The target is a bacterial toxin of the PemK/MazF family, part of a type II toxin-antitoxin system. Its sequence is: MIINPGDFWVADIPFTDGSASKKRPVLVLWLDGQDVIVAAVTSAAPRTPADVSLVDWRTGGLRVPSTVRLSRLDCLEQFLLLFRLGHVSPADAQRLKDVWAAHIKPRF

The site combines the target's N-terminus with a largely hydrophobic patch of strand, helix and loop. The binder is a nanobody, numbered sequentially along its chain, and it starts as: QVQLQESGGGLVQAGGSLRLSCAASGNIDSLFAMGWYRQAPGKEREFVAGIHEEFTLYADSVKGRFTISRDNAKNTVYLQMNSLKPEDTAVYYCAANDKGSAQDYWGQGTQVTVSS

The two are predicted to dock like this:
Amino acid sequence: MIINPGDFWVADIPFTDGSASKKRPVLVLWLDGQDVIVAAVTSAAPRTPADVSLVDWRTGGLRVPSTVRLSRLDCLEQFLLLFRLGHVSPADAQRLKDVWAAHIKPRF
Amino acid sequence: QVQLQESGGGLVQAGGSLRLSCAASGNIDSLFAMGWYRQAPGKEREFVAGIHEEFTLYADSVKGRFTISRDNAKNTVYLQMNSLKPEDTAVYYCAANDKGSAQDYWGQGTQVTVSS
């Protein structure tokens, strides 16, 4: 399965101490060689201005109402993406782009 | 070089059962996660079930009816499909990703047809 920006995947994300890992949904933002940049997807409600509630989470292959946390980015090796769930809707993609442009930038 | 070979598809009446097998061969030591996807005519390929170590995941449409399992000695992943419905009719593909490359692997697919 080819990994594309805008895909939702279940990823195997190592804990920062390396002792274990957590399987969680992610949104693919872009590819970088053998790596992939992703944003965390959670069932929790939005907590910051960089959090985006998905409207079309079901058609994206997610199982519950979900939030993309654009402040929670990771760079993962591509093989850590385990299963492709689906793809972000055009409407949710636009919502994500709007929040990204407003909030995800260097402050220097 | 990894090859995936599906088997076990066929025609079955609604309410029936089938067991799909996906045997992996070749340089299999680098395989990481394995799973099943399906594609009905005119639809996009969709996730069905996946397995990685002890972790399993199911699409909502099959949860409670399908069970994925793995036999590491045979390098084979199984999909036990119970309580089959006509909407389960599709070509079922086995897929695996590889720790050593950016390439994933796919089988040729096996047809499952559920008649009412």
């Amino acid at each position: 399965m080819i990994i594309n920006p805008g895909d939702f995947w279940v990823a195997d994300i190592p804990f920062t101490d390396g002792s274990a890992s957590k399987k969680r949904p992610v949104l693919v933002l872009w590819l970088d060689g053998q790596d992939v940049i992703v944003a965390a997807v959670t069932s929790a409600a939005p907590r910051t201005p960089a959090d985006v509630s998905l409207v079309d989470w079901r058609t994206g292959g997610l199982r519950v109402p979900s939030t993309v946390r654009l402040s929670r980015l990771d760079c993962l090796e591509q093989f850590l993406l385990l299963f492709r769930l689906g793809h972000v809707s055009p409407a949710d993609a636009q919502r994500l782009k709007d929040v990204w442009a407003a909030h995800i930038k260097p402050r220097f | 070089q990894v090859q995936l070979q599906e088997s076990g598809g066929g025609l079955v009446q609604a309410g029936g059962s089938l067991r799909l097998s996906c045997a992996a061969s070749g340089n299999i030591d680098s395989l990481f996660a394995m799973g099943w996807y399906r594609q009905a005519p005119g639809k996009e390929r969709e996730f069905v079930a996946g397995i990685h170590e002890e972790f399993t995941l199911y699409a909502d449409s099959v949860k409670g009816r399908f069970t994925i399992s793995r036999d590491n000695a045979k390098n084979t992943v199984y999909l036990q499909m119970n309580s089959l419905k006509p909407e389960d009719t599709a070509v079922y593909y086995c897929a695996a990703n590889d720790k050593g490359s950016a390439q994933d692997y796919w089988g040729q697919g096996t047809q499952v047809t559920v008649s009412s």

At the outset, the binder's CDR1, CDR2 and framework gather around target L82 and F83, while CDR3 reaches target F79 and M1. Every structure and binding effect described here is predicted by computer, not measured.

Problem: What does the CDR1 swap A33V do to the starting design?

Solution: Computed binding goes down sharply, and the mutant has no reliable pose. Binder A33 rests against target L82 and F83. Valine adds two methyl groups close to the backbone, probably more than this spot can hold.

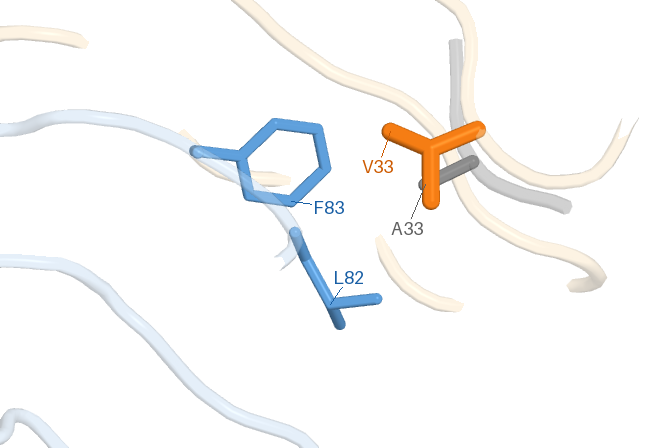
A33V beside target L82 and F83, with the old side chain gray, the new one orange and target residues blue. Only one of the repeated predictions is pictured each time, with dashes for its possible hydrogen bonds; a bond that most other predictions lack is treated as absent in the text.

Problem: How do the CDR3 swaps A102L and D104Q fare together?

Solution: The mutant is superior by the score and becomes the running best. Binder A102 only grazes target Q78, whereas leucine lies against target Q34 and F79 and forms a backbone-to-backbone hydrogen bond with M1. Binder Q104 still touches M1 but lacks the aspartate's hydrogen bond. Nearby, binder N97 trades a hydrogen bond to the backbone of target F79 for one to L82. Extra hydrophobic burial may help, though neither swap is tested alone.

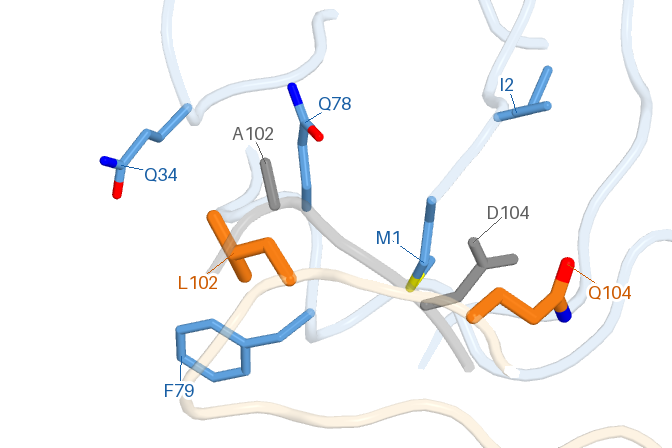
A102L and D104Q with target M1, I2, Q34, Q78 and F79.

Problem: What follows from A33D in CDR1 with I51T in CDR2?

Solution: The pair is far inferior by the score, with no dependable pose. Binder I51 has only a glancing contact with target F83. Aspartate at 33 would put a charge against the hydrophobic target L82 and F83, a plausible cost, but threonine may contribute too.

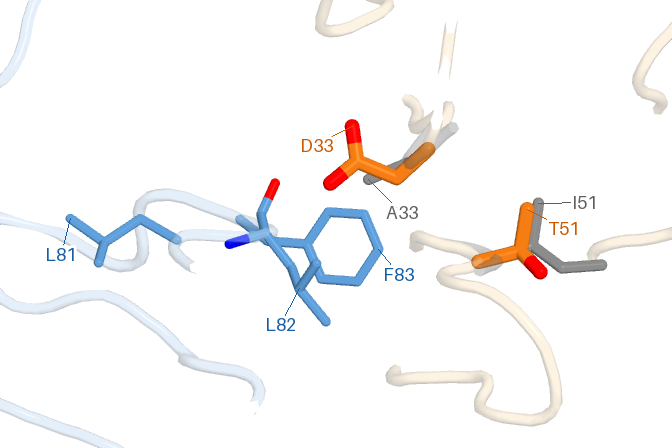
A33D and I51T, laid onto the earlier design's pose, with target L81, L82 and F83.

Problem: What happens when A33S is paired with the CDR2 swap G50V?

Solution: Computed binding falls steeply, and the binder cannot be placed with confidence. Serine brings a hydroxyl to target L82 and F83, while valine adds bulk where binder G50 just brushes F83. Either could upset the fit.

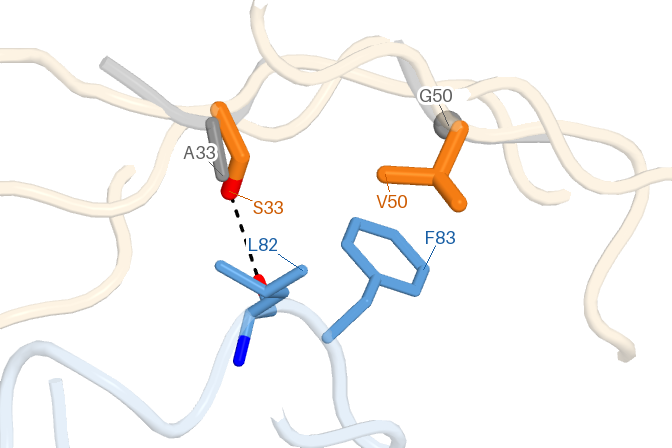
A33S and G50V with target L82 and F83.

Problem: What is the effect of K99W in CDR3?

Solution: By the score it is much inferior, and its pose is uncertain. Binder K99 lies against target F79. Tryptophan could in principle stack on that ring, but it may be too broad and rigid to replace a slender, flexible lysine.

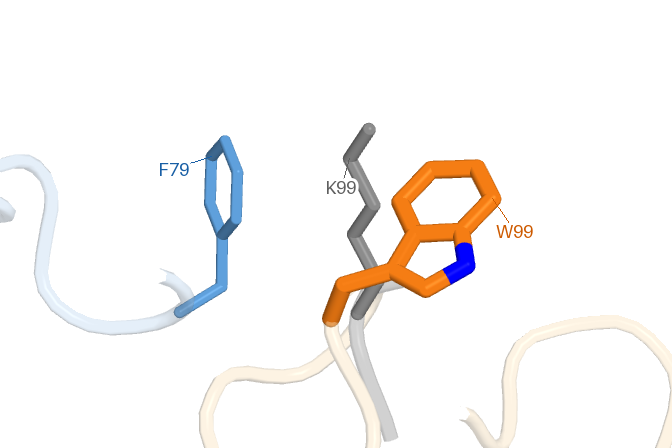
K99W, laid onto the earlier design's pose, with target F79.

Problem: How does A33L perform alongside the CDR2 swap F55Y?

Solution: Computed binding goes far down, leaving no trustworthy pose. Binder F55 touches target V10, K23, L82 and F83, and tyrosine adds a hydroxyl to those mostly nonpolar surroundings. Leucine may crowd position 33, as valine seems to, so tyrosine's own effect is unknown.

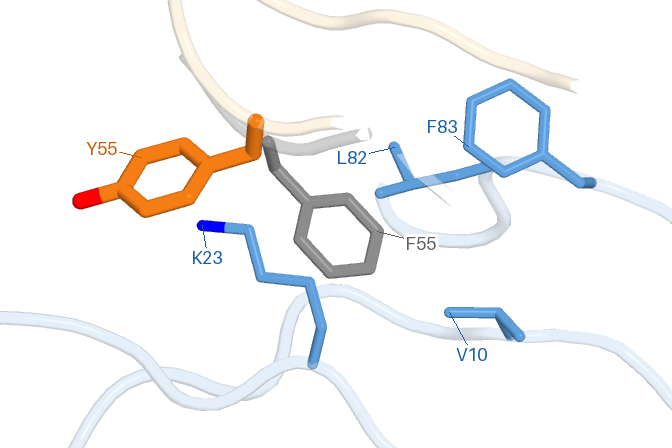
F55Y, laid onto the earlier design's pose, with target V10, K23, L82 and F83.

Problem: What comes of combining A33Y with L57W in CDR2?

Solution: This mutant is greatly inferior by the score and finds no convincing pose. In the running best, binder L57 touches only target V10. A ring replacing binder A33 could well collide with target L82 and F83, so the result says little about tryptophan at 57.

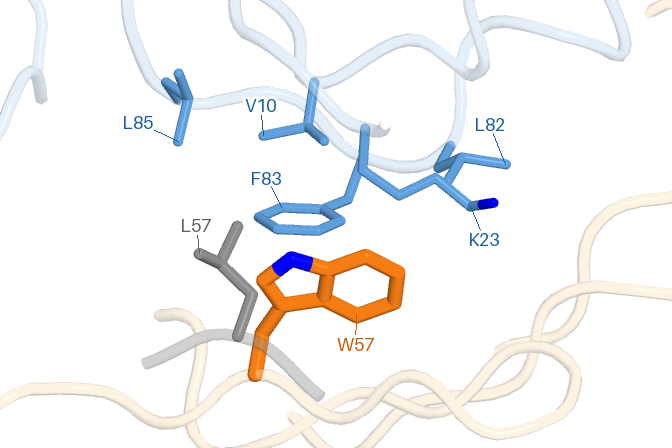
L57W with target V10, K23, L82, F83 and L85.

Problem: What does F55L do on its own?

Solution: Computed binding goes down. Leucine keeps the contact with target K23 but loses V10, L82 and F83. It is still hydrophobic, so the likely shortfall is the reach and flat face of the phenylalanine ring.

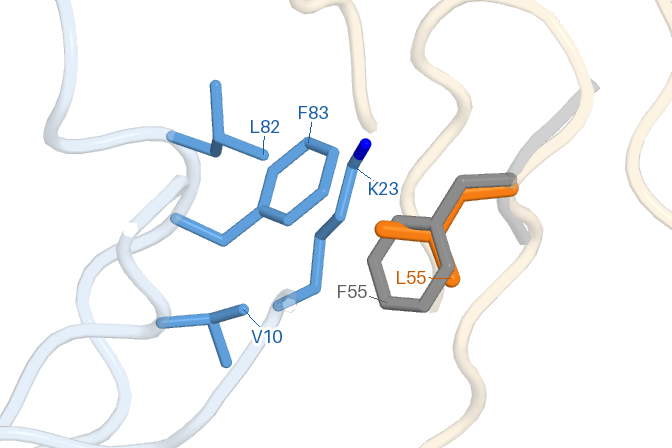
F55L with target V10, K23, L82 and F83.

Problem: How do F32M in CDR1 and L102M in CDR3 compare with the running best?

Solution: They are about level by the score and are not kept. Binder M32 holds target F79 but lets go of L82, as does binder F55. Binder M102 keeps F79, exchanges Q34 for Q78 and loses the backbone hydrogen bond with M1. Both positions seem to tolerate another nonpolar side chain, unless opposing effects cancel.

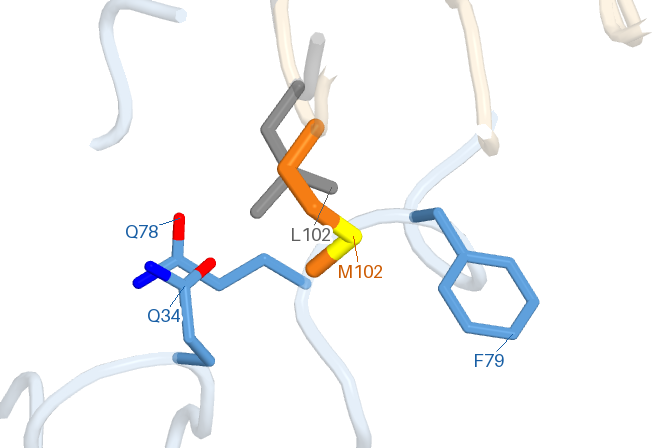
L102M with target Q34, Q78 and F79.

Problem: Where does L57Q leave the design?

Solution: It is far inferior by the score. Glutamine retains target V10 and adds F83, while binder A33 loses F83 and binder L102 gains Q78. These shifts hardly explain so large a drop. One possibility is that the polar amide sits against hydrophobic residues without a hydrogen-bond partner.

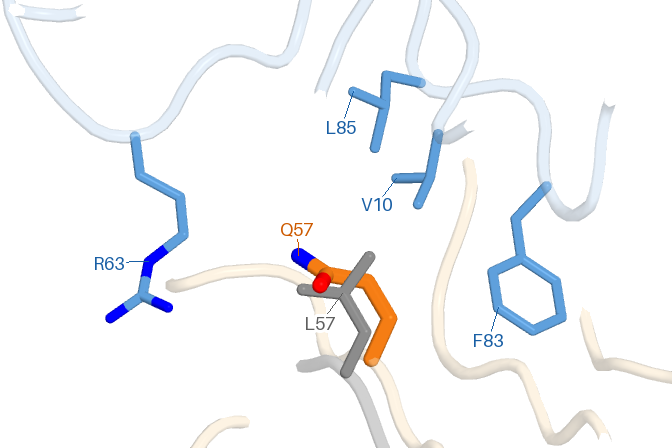
L57Q with target V10, R63, F83 and L85.

Problem: What happens with G50V alone?

Solution: Computed binding drops a long way, and no reliable pose emerges. Valine branches right beside the backbone and may not fit where binder G50 skims target F83. This swap could account for the earlier result with A33S, leaving serine's effect unresolved.

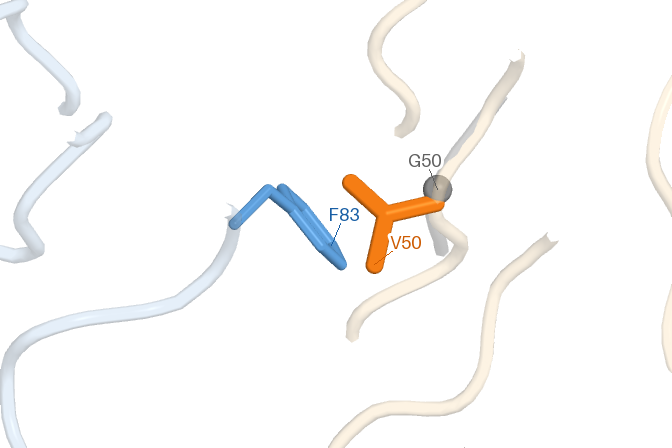
G50V, laid onto the earlier design's pose, with target F83.

Problem: What do F55I and the CDR3 swap N97D do together?

Solution: The score rates the mutant much inferior, and its placement is unresolved. Isoleucine removes the binder ring that spans target V10, K23, L82 and F83. Binder N97 touches target M1 and hydrogen-bonds to the backbone of L81 and L82; aspartate adds a charge and cannot donate such bonds. Either change could be responsible.

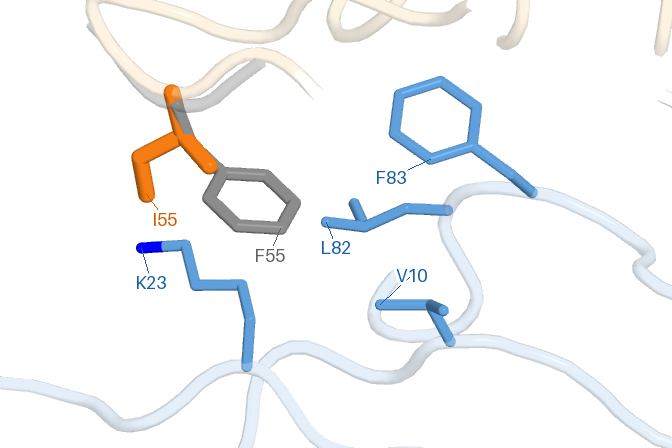
F55I, laid onto the earlier design's pose, with target V10, K23, L82 and F83.

Problem: How does the CDR1 swap D29S fare with L57Y?

Solution: Computed binding goes up, and both swaps join the running best. Where leucine touches only target V10, binder Y57 also reaches R63, F83 and L85 and hydrogen-bonds to R63. Binder L102 meanwhile loses target Q34. Binder position 29 makes no lasting contact before or after, so tyrosine, with its broad ring and polar tip, is the likelier cause, though it is not tested alone.

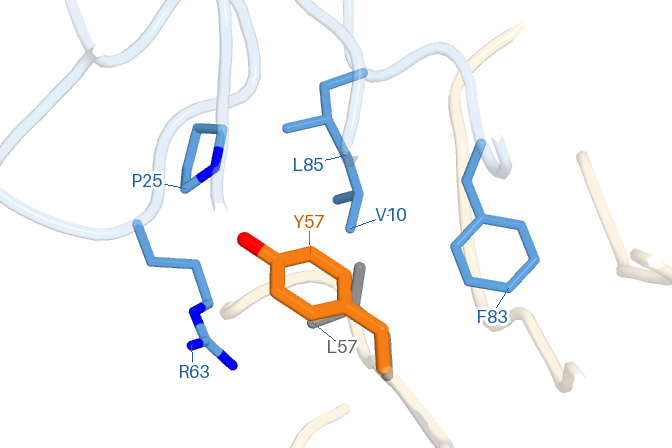
L57Y with target V10, P25, R63, F83 and L85.

Problem: What results from F55L together with L102E?

Solution: The combination is far inferior by the score. Binder L55 again keeps only target K23. Binder E102 preserves the backbone hydrogen bond with target M1, so its contacts do not explain why the drop exceeds that of F55L in the earlier design. The new charge near target F79 may add a cost.

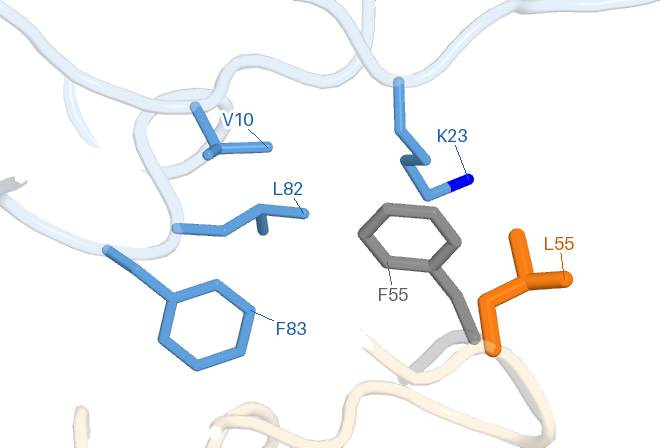
F55L with target V10, K23, L82 and F83.

Problem: What does G50M bring?

Solution: It is superior by the score and becomes the running best. Methionine settles against target F83, which glycine scarcely reaches. Binder Y37 also gains F83, and binder Y57 adds target L62 and a hydrogen bond to the R63 backbone. In exchange, binder F55 loses target L82 and F83, and binder F32 loses F79. Being unbranched and flexible, methionine can probably bend into space that valine cannot use.

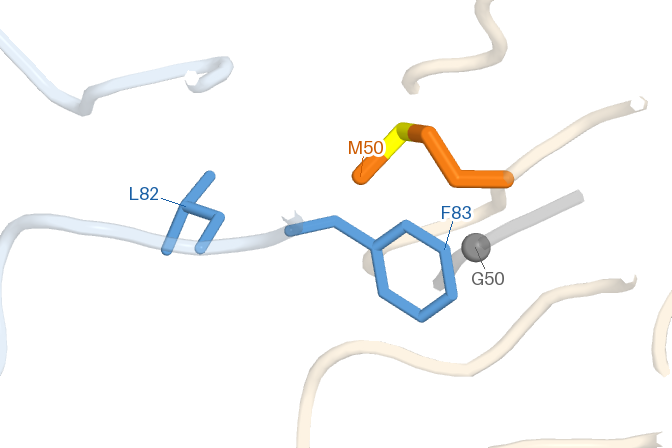
G50M with target L82 and F83.

Problem: How do L31I in CDR1 and H52V in CDR2 turn out?

Solution: Computed binding goes down heavily, with no credible pose. Binder L31 has no persistent target contact, while binder H52 rests on target L82. Replacing that ring with a short, branched valine is the more obvious suspect, although isoleucine could reshape CDR1.

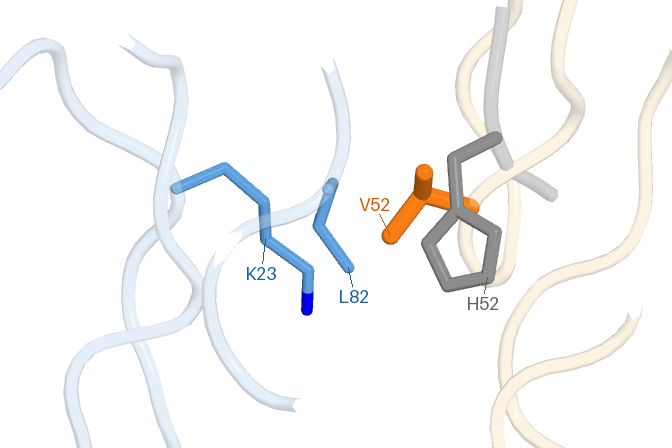
H52V with target K23 and L82.

The overall best carries D29S, G50M, L57Y, A102L and D104Q. It is far superior to the start by the score, and its interface is predicted with confidence. Its sequence is: QVQLQESGGGLVQAGGSLRLSCAASGNISSLFAMGWYRQAPGKEREFVAMIHEEFTYYADSVKGRFTISRDNAKNTVYLQMNSLKPEDTAVYYCAANDKGSLQQYWGQGTQVTVSS

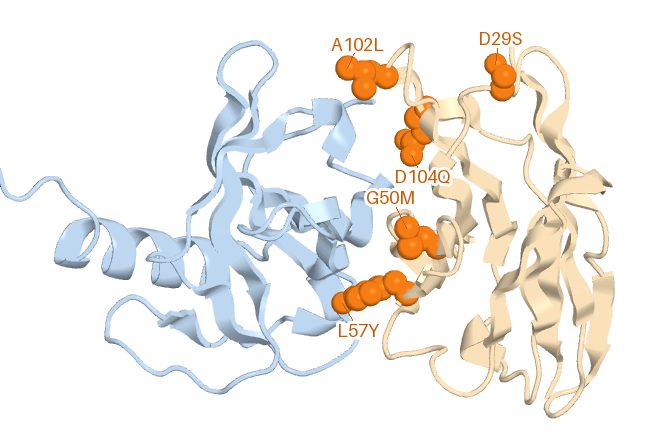
The whole final complex, with the target pale blue, the binder pale orange and side chains that differ from the start as orange spheres.

The predictions favor a close, mostly hydrophobic fit around target L82 and F83. Binder F32 and H52 cover L82, binder Y37, F47, M50 and A95 surround F83, and binder A33 touches both. They favor keeping alanine at 33 and using a flexible, unbranched methionine at 50. Beside target V10, they favor aromatic rings: phenylalanine at 55, reaching target K23, and tyrosine at 57, reaching target L85 and hydrogen-bonding to the R63 backbone. Binder D60 adds a salt bridge to target R58.

In CDR3, the favored design keeps N97 bonded to the backbone of target L82 and K99 against target F79, with a nonpolar residue at 102 and Q104 against target M1. The predictions argue most directly against valine at 33 or 50, leucine at 55, glutamine at 57 and tryptophan at 99. Added negative charge at 33, 97 or 102 and valine at 52 also look unfavorable, though each appears only alongside another swap.